# Designing a nanobody against a Bacillaceae ABC transporter

The target is an ABC transporter from Bacillaceae, possibly a single domain of it.

Target sequence: MRDELMRIFANWEKELEKNEWYFSDCYEELTMNLAPFEAFSAIPDVISVLLTVKDSFLLNETIDFLDTLYIIADTTEIHPMLQAECENIRLHIQRFGDNHSHVAWKVLKRMLRISEMP

Starting nanobody, numbered sequentially along the chain: EVQLLESGGGEVQPGGSLRLSCAASGFTLSRYAMSWYRQAPGKQREWVSYIFRNGRTAYAESVKGRFTISRDNAKNTLYLQMSSLRAEDTAVYYCAKARRFSYSYIFYPEFLVWGQGTLVTVKP

Modelled complex:
Amino acid sequence: MRDELMRIFANWEKELEKNEWYFSDCYEELTMNLAPFEAFSAIPDVISVLLTVKDSFLLNETIDFLDTLYIIADTTEIHPMLQAECENIRLHIQRFGDNHSHVAWKVLKRMLRISEMP
Amino acid sequence: EVQLLESGGGEVQPGGSLRLSCAASGFTLSRYAMSWYRQAPGKQREWVSYIFRNGRTAYAESVKGRFTISRDNAKNTLYLQMSSLRAEDTAVYYCAKARRFSYSYIFYPEFLVWGQGTLVTVKP
Repeated sequence: MRDELMRIFANWEKELEKNEWYFSDCYEELTMNLAPFEAFSAIPDVISVLLTVKDSFLLNETIDFLDTLYIIADTTEIHPMLQAECENIRLHIQRFGDNHSHVAWKVLKRMLRISEMP
Repeated sequence: EVQLLESGGGEVQPGGSLRLSCAASGFTLSRYAMSWYRQAPGKQREWVSYIFRNGRTAYAESVKGRFTISRDNAKNTLYLQMSSLRAEDTAVYYCAKARRFSYSYIFYPEFLVWGQGTLVTVKP
């Protein structure tokens, strides 16, 4: 999952200029055949990418993808990696995010019933 | 100009069924993730169902197995088939469109385009 996301992000501005559906098409391809367990198992790789991206647009897309994986996984179980990295994710969003990033992070925490809110 | 027009609401007995429609104009419905939300009197608007651009669907736990989201691309129309209706399903139901082509924007109410709503009342 990580290598696929990094490949998608490498030239994203030029790809998006060519195809306004670029992220939608890429994400549909990555998730089309995921079983719920596979979506849950992919969460660590997406967190790893989230913590490395510094562009607010890509950060928003990465958080959106994490939310999508949880919907496919169809569970409220907090992945051990998400639990371990929760504070680092919060700090990363504070540093590199925007209002969209904060809303997206709040939505995920509410969906998983994480009571620690900033 | 983007417009969403819901219809099909009304009064129904518990255990009954209704089909809601959302006629879309000003955009191609199948190019966007689409959703249904509802708002009961005095409560916040809550998510009901999504349909993603690729046709994958998701449902709130409270409506799983009772509601079915679908679309007819030829008619540019979104549907919500509701069955086994309960008193707690009484609400104004809203159709919503993601503002961007990104698949994920349907999760964030601040980034949606809304219809006017249609009232569903489940009576005792």

Every structure and outcome below reflects a computed prediction of the interface, not a laboratory measurement.

## 1. Arg31→Ile

The first variant replaces Arg31, in the binder's CDR1 loop, with a branched hydrocarbon side chain. The starting design has no reliable placement on the target, so the arginine's partners are unknown.

In this variant, Arg31→Ile is predicted to render the binder less sticky toward the target. Its placement is also uncertain, leaving no contacts to explain the loss. The starting design remains the running best.

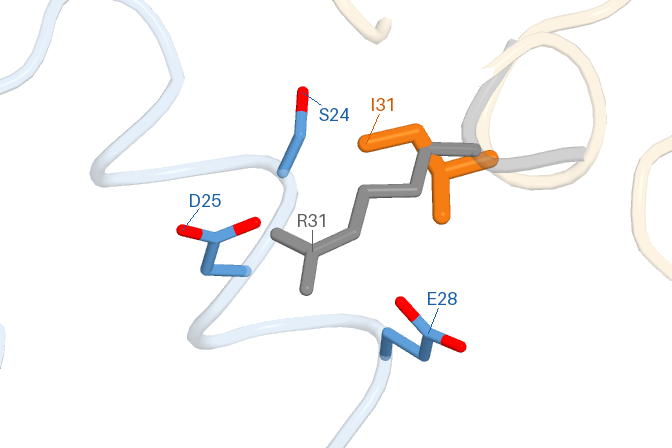
Arg31→Ile near target Ser24, Asp25 and Glu28, with the old binder laid onto the new pose, the old side chain gray, the new one orange and target residues blue. Only one of the repeated predictions is pictured each time, with dashes for its possible hydrogen bonds; the discussion ignores those that don't recur across predictions.

## 2. Ser104→Asp

This substitution puts a negative charge in the binder's CDR3, in place of a small, neutral serine whose contacts are unknown.

Here Ser104→Asp lowers predicted binding and is dropped. The model finds no dependable pose. The target is rich in acidic residues, so charge repulsion is conceivable, but that is only a guess.

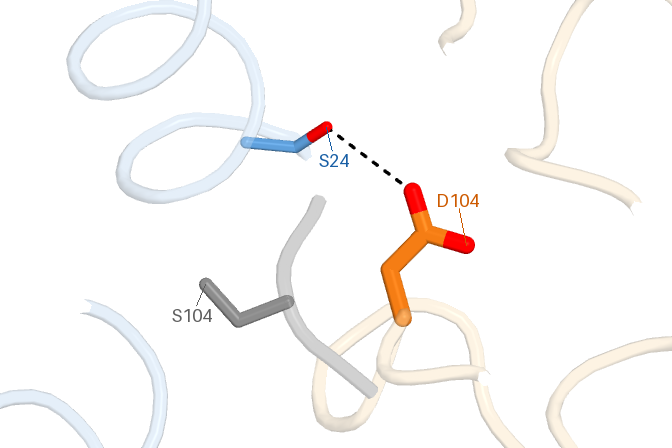
Ser104→Asp near target Ser24, with the old binder laid onto the new pose.

## 3. Arg31→Ala and Arg53→Ser

Two binder arginines, in CDR1 and CDR2, give way to short, uncharged residues. Neither has established partners in the running best.

The pair is a loss for predicted binding, so both arginines stay. Removing positive charge may weaken attraction to an acidic target, but the pose is unresolved and the two effects cannot be separated.

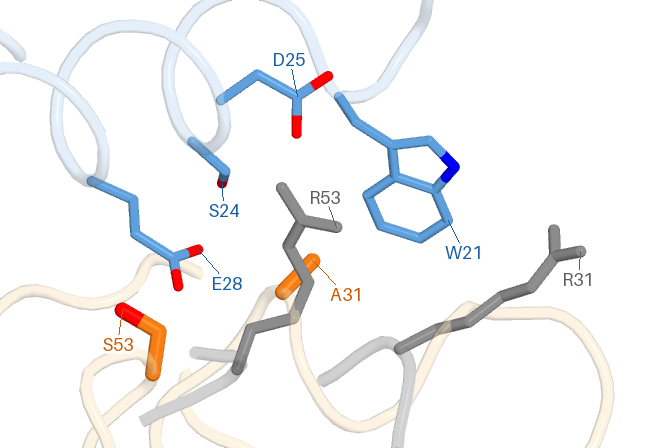
Arg31→Ala and Arg53→Ser with target Trp21, Ser24, Asp25 and Glu28.

## 4. Ser104→Arg

Binder Ser104, with no assignable contacts, now becomes a long, positively charged arginine.

When Ser104→Arg is introduced into the running best, modelled binding declines, and serine is kept. No trustworthy pose emerges. Since both charges fare poorly here, side-chain size may matter more than the sign of the charge.

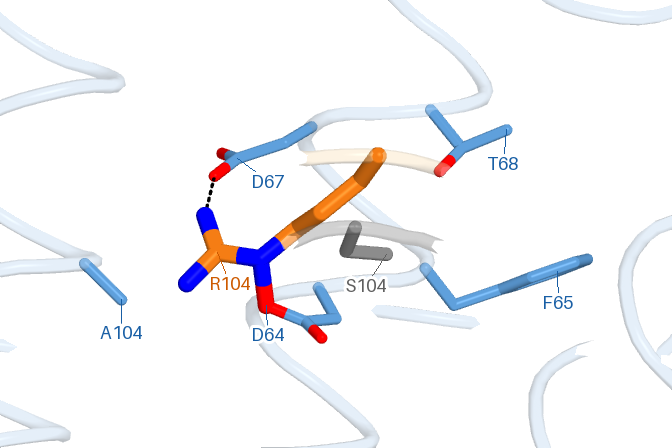
Ser104→Arg with target Asp64, Phe65, Asp67, Thr68 and Ala104.

## 5. Arg56→Ser

In the binder's CDR2, Arg56 loses its charge and most of its reach. What it touches in the starting design is uncertain.

Arg56→Ser leaves the binder less sticky toward the target in the prediction and is set aside. The complex remains too poorly defined to supply a reason.

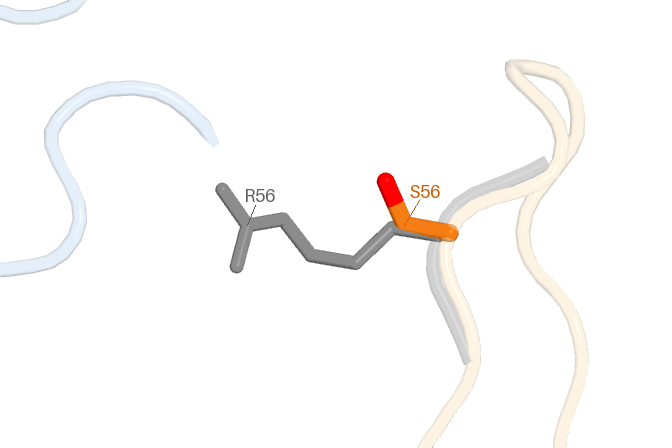
Arg56→Ser, with the old binder laid onto the new pose and no target residue close enough to draw.

## 6. Ser104→Asn and Phe111→Met

This variant places a neutral amide at binder position 104 and swaps the ring at 111 for a flexible chain. Neither original CDR3 residue has known partners.

Here the two substitutions lower computed binding, and the starting design stands. There is again no reliable pose. A third larger replacement for Ser104 fits the idea of limited room, although Phe111→Met could equally be responsible.

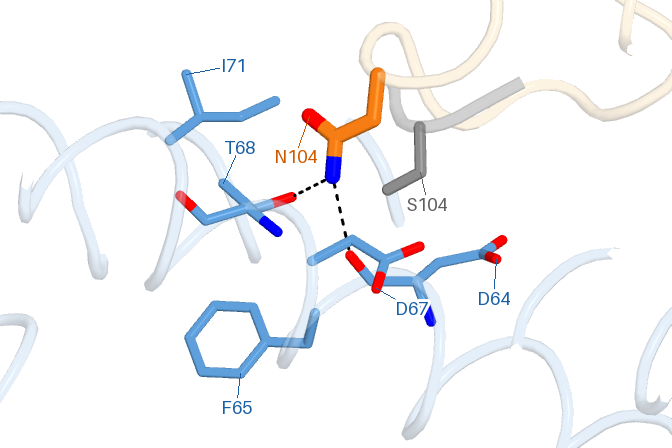
Ser104→Asn with target Asp64, Phe65, Asp67, Thr68 and Ile71.

## 7. Phe101→Pro and Tyr103→Phe

In the binder's CDR3, proline restricts the backbone at 101, while position 103 keeps its ring but loses a hydroxyl. The earlier contacts of both are unknown.

The combination is a gain for predicted binding and becomes the running best. The binder now has a well-defined pose: Pro101 rests against target Glu20 and Trp21, and Phe103 meets target Ser24, Tyr27 and Thr68.

Proline may steady a useful loop shape, and phenylalanine may spare the cost of burying a hydroxyl. Neither substitution is tested alone, so the credit belongs to the pair.

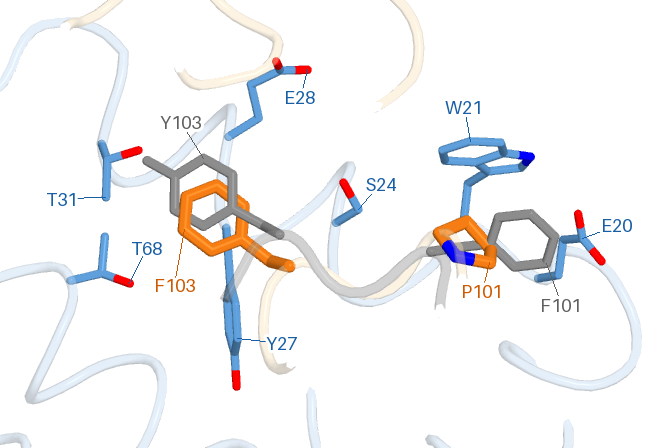
Phe101→Pro and Tyr103→Phe with target Glu20, Trp21, Ser24, Tyr27, Glu28, Thr31 and Thr68.

## 8. Tyr108→His

Binder Tyr108, in CDR3, hydrogen-bonds to target Asp64 and Asp67 and lies against Asp64, His100, Val103, Ala104 and Val107. Histidine offers a smaller polar ring.

When Tyr108→His enters the running best, predicted binding holds about steady. Histidine retains the hydrogen bond to target Asp64 and contact with Asp64, Val103 and Ala104. These shared interactions may be the ones that matter most, as tyrosine's extra contacts bring no clear advantage. Tyr108 is carried forward.

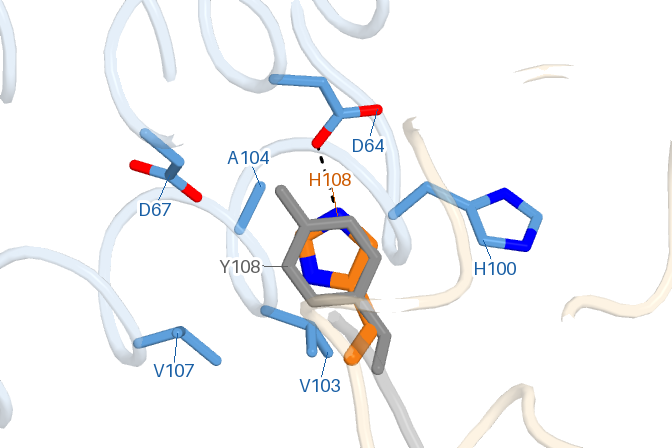
Tyr108→His with target Asp64, Asp67, His100, Val103, Ala104 and Val107.

## 9. Arg31→Trp and Arg100→Lys

Binder Arg31 leans on target Trp21, and binder Arg100, in CDR3, touches target Phe57. The first becomes a large aromatic residue, while the second stays positive.

Together they are expected to make the binder about as sticky as before, and neither is adopted. Trp31 only grazes target Trp21, and Lys100 has no consistent partner. Both arginine contacts therefore seem peripheral, unless opposing effects cancel.

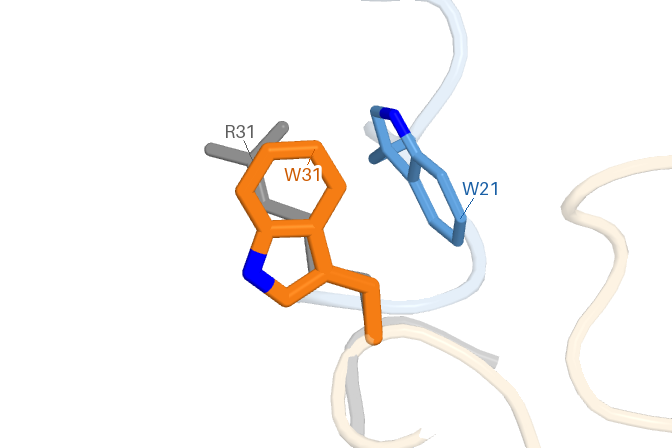
Arg31→Trp with target Trp21.

## 10. Arg53→Tyr

Binder Arg53 forms salt bridges with target Asp25 and Glu28, hydrogen-bonds to Ser24, and lies along Trp21 and Glu28. Tyrosine replaces it with a neutral, hydroxyl-bearing ring.

Here Arg53→Tyr sharply lowers predicted binding, and the running best is unchanged. The variant can no longer be placed reliably. A likely reason is that arginine's broad, positive guanidinium group engages neighbouring carboxylates in a way tyrosine cannot.

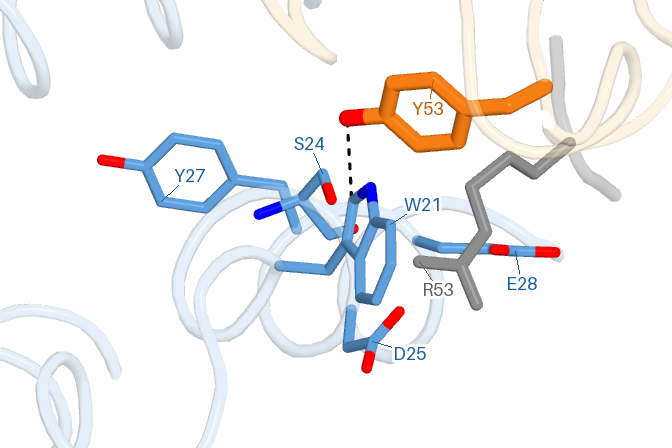
Arg53→Tyr with target Trp21, Ser24, Asp25, Tyr27 and Glu28.

## 11. Arg53→His and Tyr108→Met

Binder Arg53, paired with target Asp25 and Glu28, becomes histidine. Binder Tyr108, hydrogen-bonded to target Asp64 and Asp67, becomes methionine.

This pair is a large loss for modelled binding and is discarded. The pose again becomes uncertain. Histidine is short and mostly uncharged at neutral pH, so it probably cannot replace the salt bridges. Methionine's lack of a side-chain hydrogen-bond donor may add to the loss.

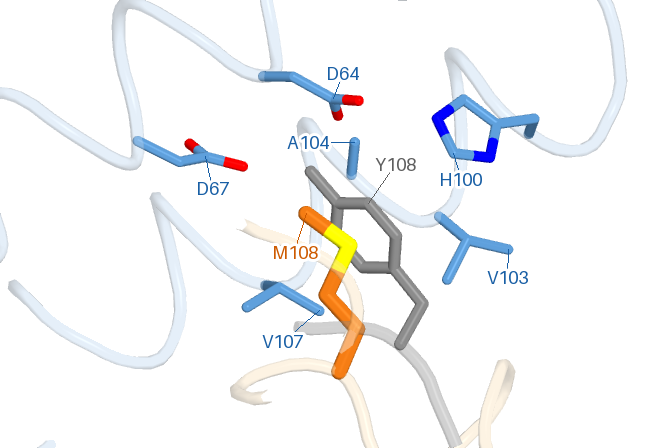
Tyr108→Met with target Asp64, Asp67, His100, Val103, Ala104 and Val107.

## 12. Phe107→Leu

Binder Phe107, in CDR3, sits against Asp67, Thr68 and Ile71 on a target helix. Leucine is also hydrophobic, but smaller and branched.

When Phe107→Leu is introduced, predicted binding improves, making this the running best. Leu107 touches target Asp67 and Ile71 but not Thr68. Elsewhere, target Ser24 gains a hydrogen bond with the backbone of binder Phe103 and loses one with binder Arg53. The smaller side chain may let the loop settle more comfortably against the target.

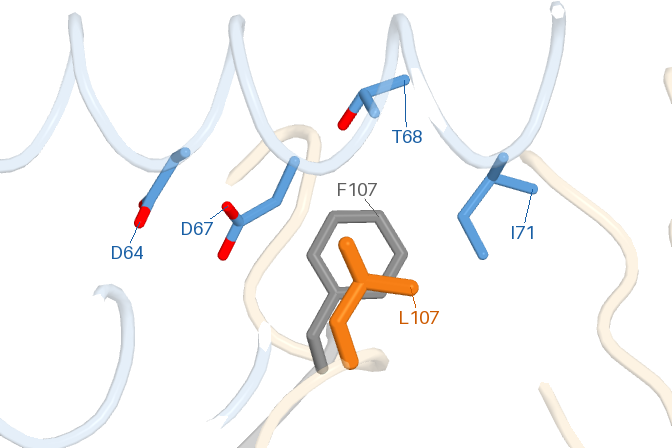
Phe107→Leu with target Asp64, Asp67, Thr68 and Ile71.

## 13. Ser104→Gly and Tyr105→Met

In the binder's CDR3, Ser104 contacts target Asp64 and Tyr105 contacts target His100. One loses its side chain, and the other trades a ring for a flexible chain.

These substitutions render the binder far stickier in the prediction, and both join the running best. Their own contacts are light: Gly104 brushes target Asp64 and Thr68, and Met105 brushes Asp64 and His100. Nearby, however, binder Ser102 gains a backbone hydrogen bond to target Ser24, and binder Phe103 reaches target Phe65.

Less bulk and more backbone freedom may help seat the neighbouring residues. That fits the poorer results with Asp, Arg and Asn at 104, although those arise in an earlier design and glycine's effect is not isolated from methionine's.

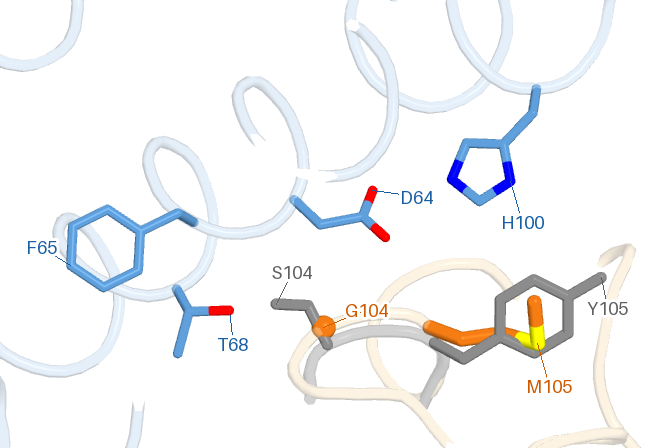
Ser104→Gly and Tyr105→Met with target Asp64, Phe65, Thr68 and His100.

## 14. Tyr32→Asn and Arg53→Glu

Binder Tyr32, in CDR1, rests on target Trp21 and becomes a small amide. Binder Arg53, which also touches Trp21 and pairs with target Asp25 and Glu28, has its charge reversed.

Here the substitutions greatly lower computed binding, and neither is kept. Asn32 makes no lasting contact. Glu53 forms a hydrogen bond to target Tyr27 and a backbone hydrogen bond with Glu28, but puts its negative charge beside that of Glu28. The bond from binder Ser102 to target Ser24 also disappears. Trading salt bridges for repulsion probably hurts, and losing the Tyr32 ring may contribute.

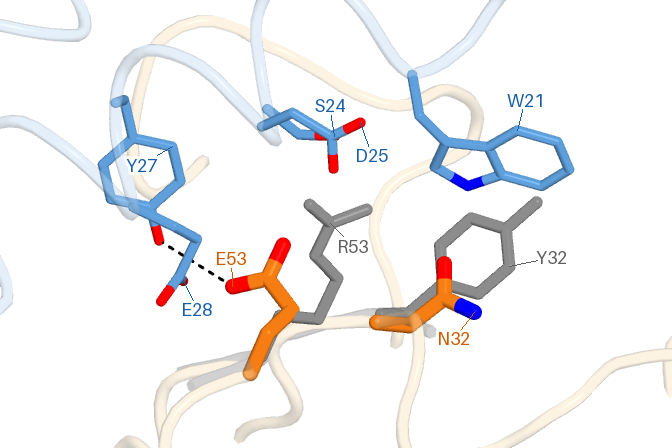
Tyr32→Asn and Arg53→Glu with target Trp21, Ser24, Asp25, Tyr27 and Glu28.

## 15. Phe103→His

Binder Phe103 lies among target Tyr27, Glu28, Phe65 and Thr68. Histidine keeps an aromatic ring but is smaller and more polar.

Phe103→His is a large loss for predicted binding, so phenylalanine stays. His103 still meets target Tyr27, Glu28 and Thr68, but misses Phe65, and binder Ser102 loses its backbone bond to target Ser24. New hydrogen bonds, from binder Arg53 to target Ser24 and from the backbone of binder Asn54 to target Glu28, do not compensate. The site appears to prefer a nonpolar ring that reaches target Phe65.

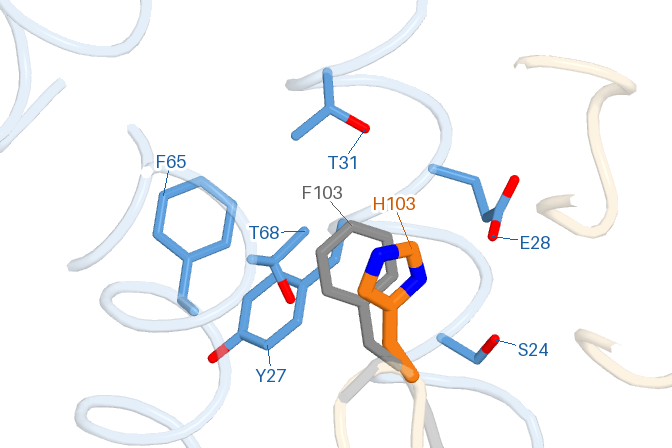
Phe103→His with target Ser24, Tyr27, Glu28, Thr31, Phe65 and Thr68.

## 16. Tyr50→Ala and Phe103→Glu

Binder Tyr50, in CDR2, touches target Ile71 and is trimmed to alanine. Binder Phe103, against target Tyr27, Glu28, Phe65 and Thr68, becomes acidic.

When both enter the running best, modelled binding declines steeply, and the variant is rejected. Ala50 has no stable contact, while Glu103 loses the ring's packing and sits near the like charge of target Glu28. Binder Ser102 gains a hydrogen bond to target Asp64 but loses its backbone bond to Ser24. Repulsion and lost hydrophobic contact plausibly combine, though each substitution's share is unknown.

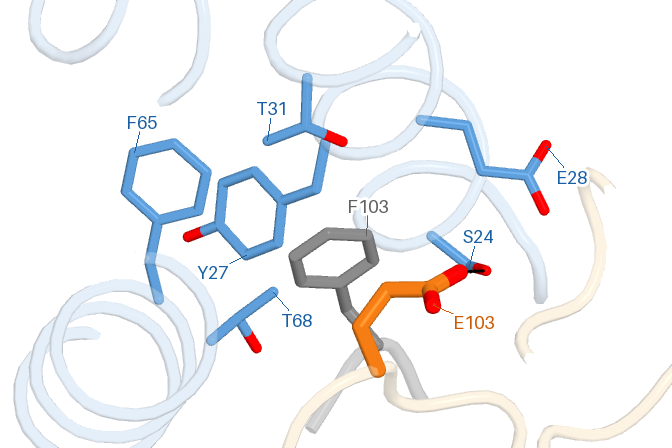
Phe103→Glu with target Ser24, Tyr27, Glu28, Thr31, Phe65 and Thr68.

## What the predictions favor

The best design overall is variant 13, which carries Phe101→Pro, Tyr103→Phe, Ser104→Gly, Tyr105→Met and Phe107→Leu, all in CDR3. It is predicted to bind far better than the start, with a confidently modelled interface.

Final sequence: EVQLLESGGGEVQPGGSLRLSCAASGFTLSRYAMSWYRQAPGKQREWVSYIFRNGRTAYAESVKGRFTISRDNAKNTLYLQMSSLRAEDTAVYYCAKARRPSFGMILYPEFLVWGQGTLVTVKP

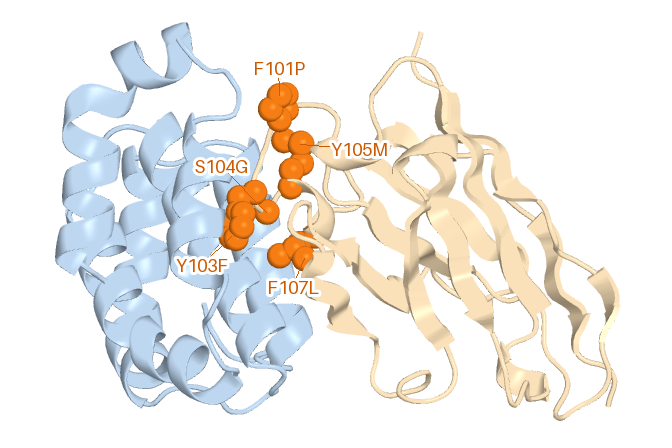
The final complex, with the target pale blue, the binder pale orange and side chains that differ from the start as orange spheres.

The predictions most clearly favor two binder anchors. Position 53 calls for arginine, whose positive charge meets target Asp25 and Glu28. Position 103 calls for a nonpolar ring, with phenylalanine fitting among target Tyr27, Phe65 and Thr68.

Around that ring, they favor a less bulky CDR3. Pro101, introduced with Phe103, sits by target Trp21, Gly104 helps in combination with Met105, and Leu107 meets target Ile71. Binder position 108 accepts tyrosine or histidine, both rings that hydrogen-bond to target Asp64.

Other modelled contacts are less well tested. Binder Tyr50 and Phe52 cover target Ile71, and binder Arg56 hydrogen-bonds to the backbone of target Thr31, Met32 and Leu34. In the binder's framework, Gln44 hydrogen-bonds to target Arg110 and Lys64 pairs with target Asp74.

The predictions disfavor replacing binder Arg53, putting polar residues at 103, and bringing negative charge near target Glu28. More tentatively, they also argue against enlarging binder position 104 or shortening Arg56.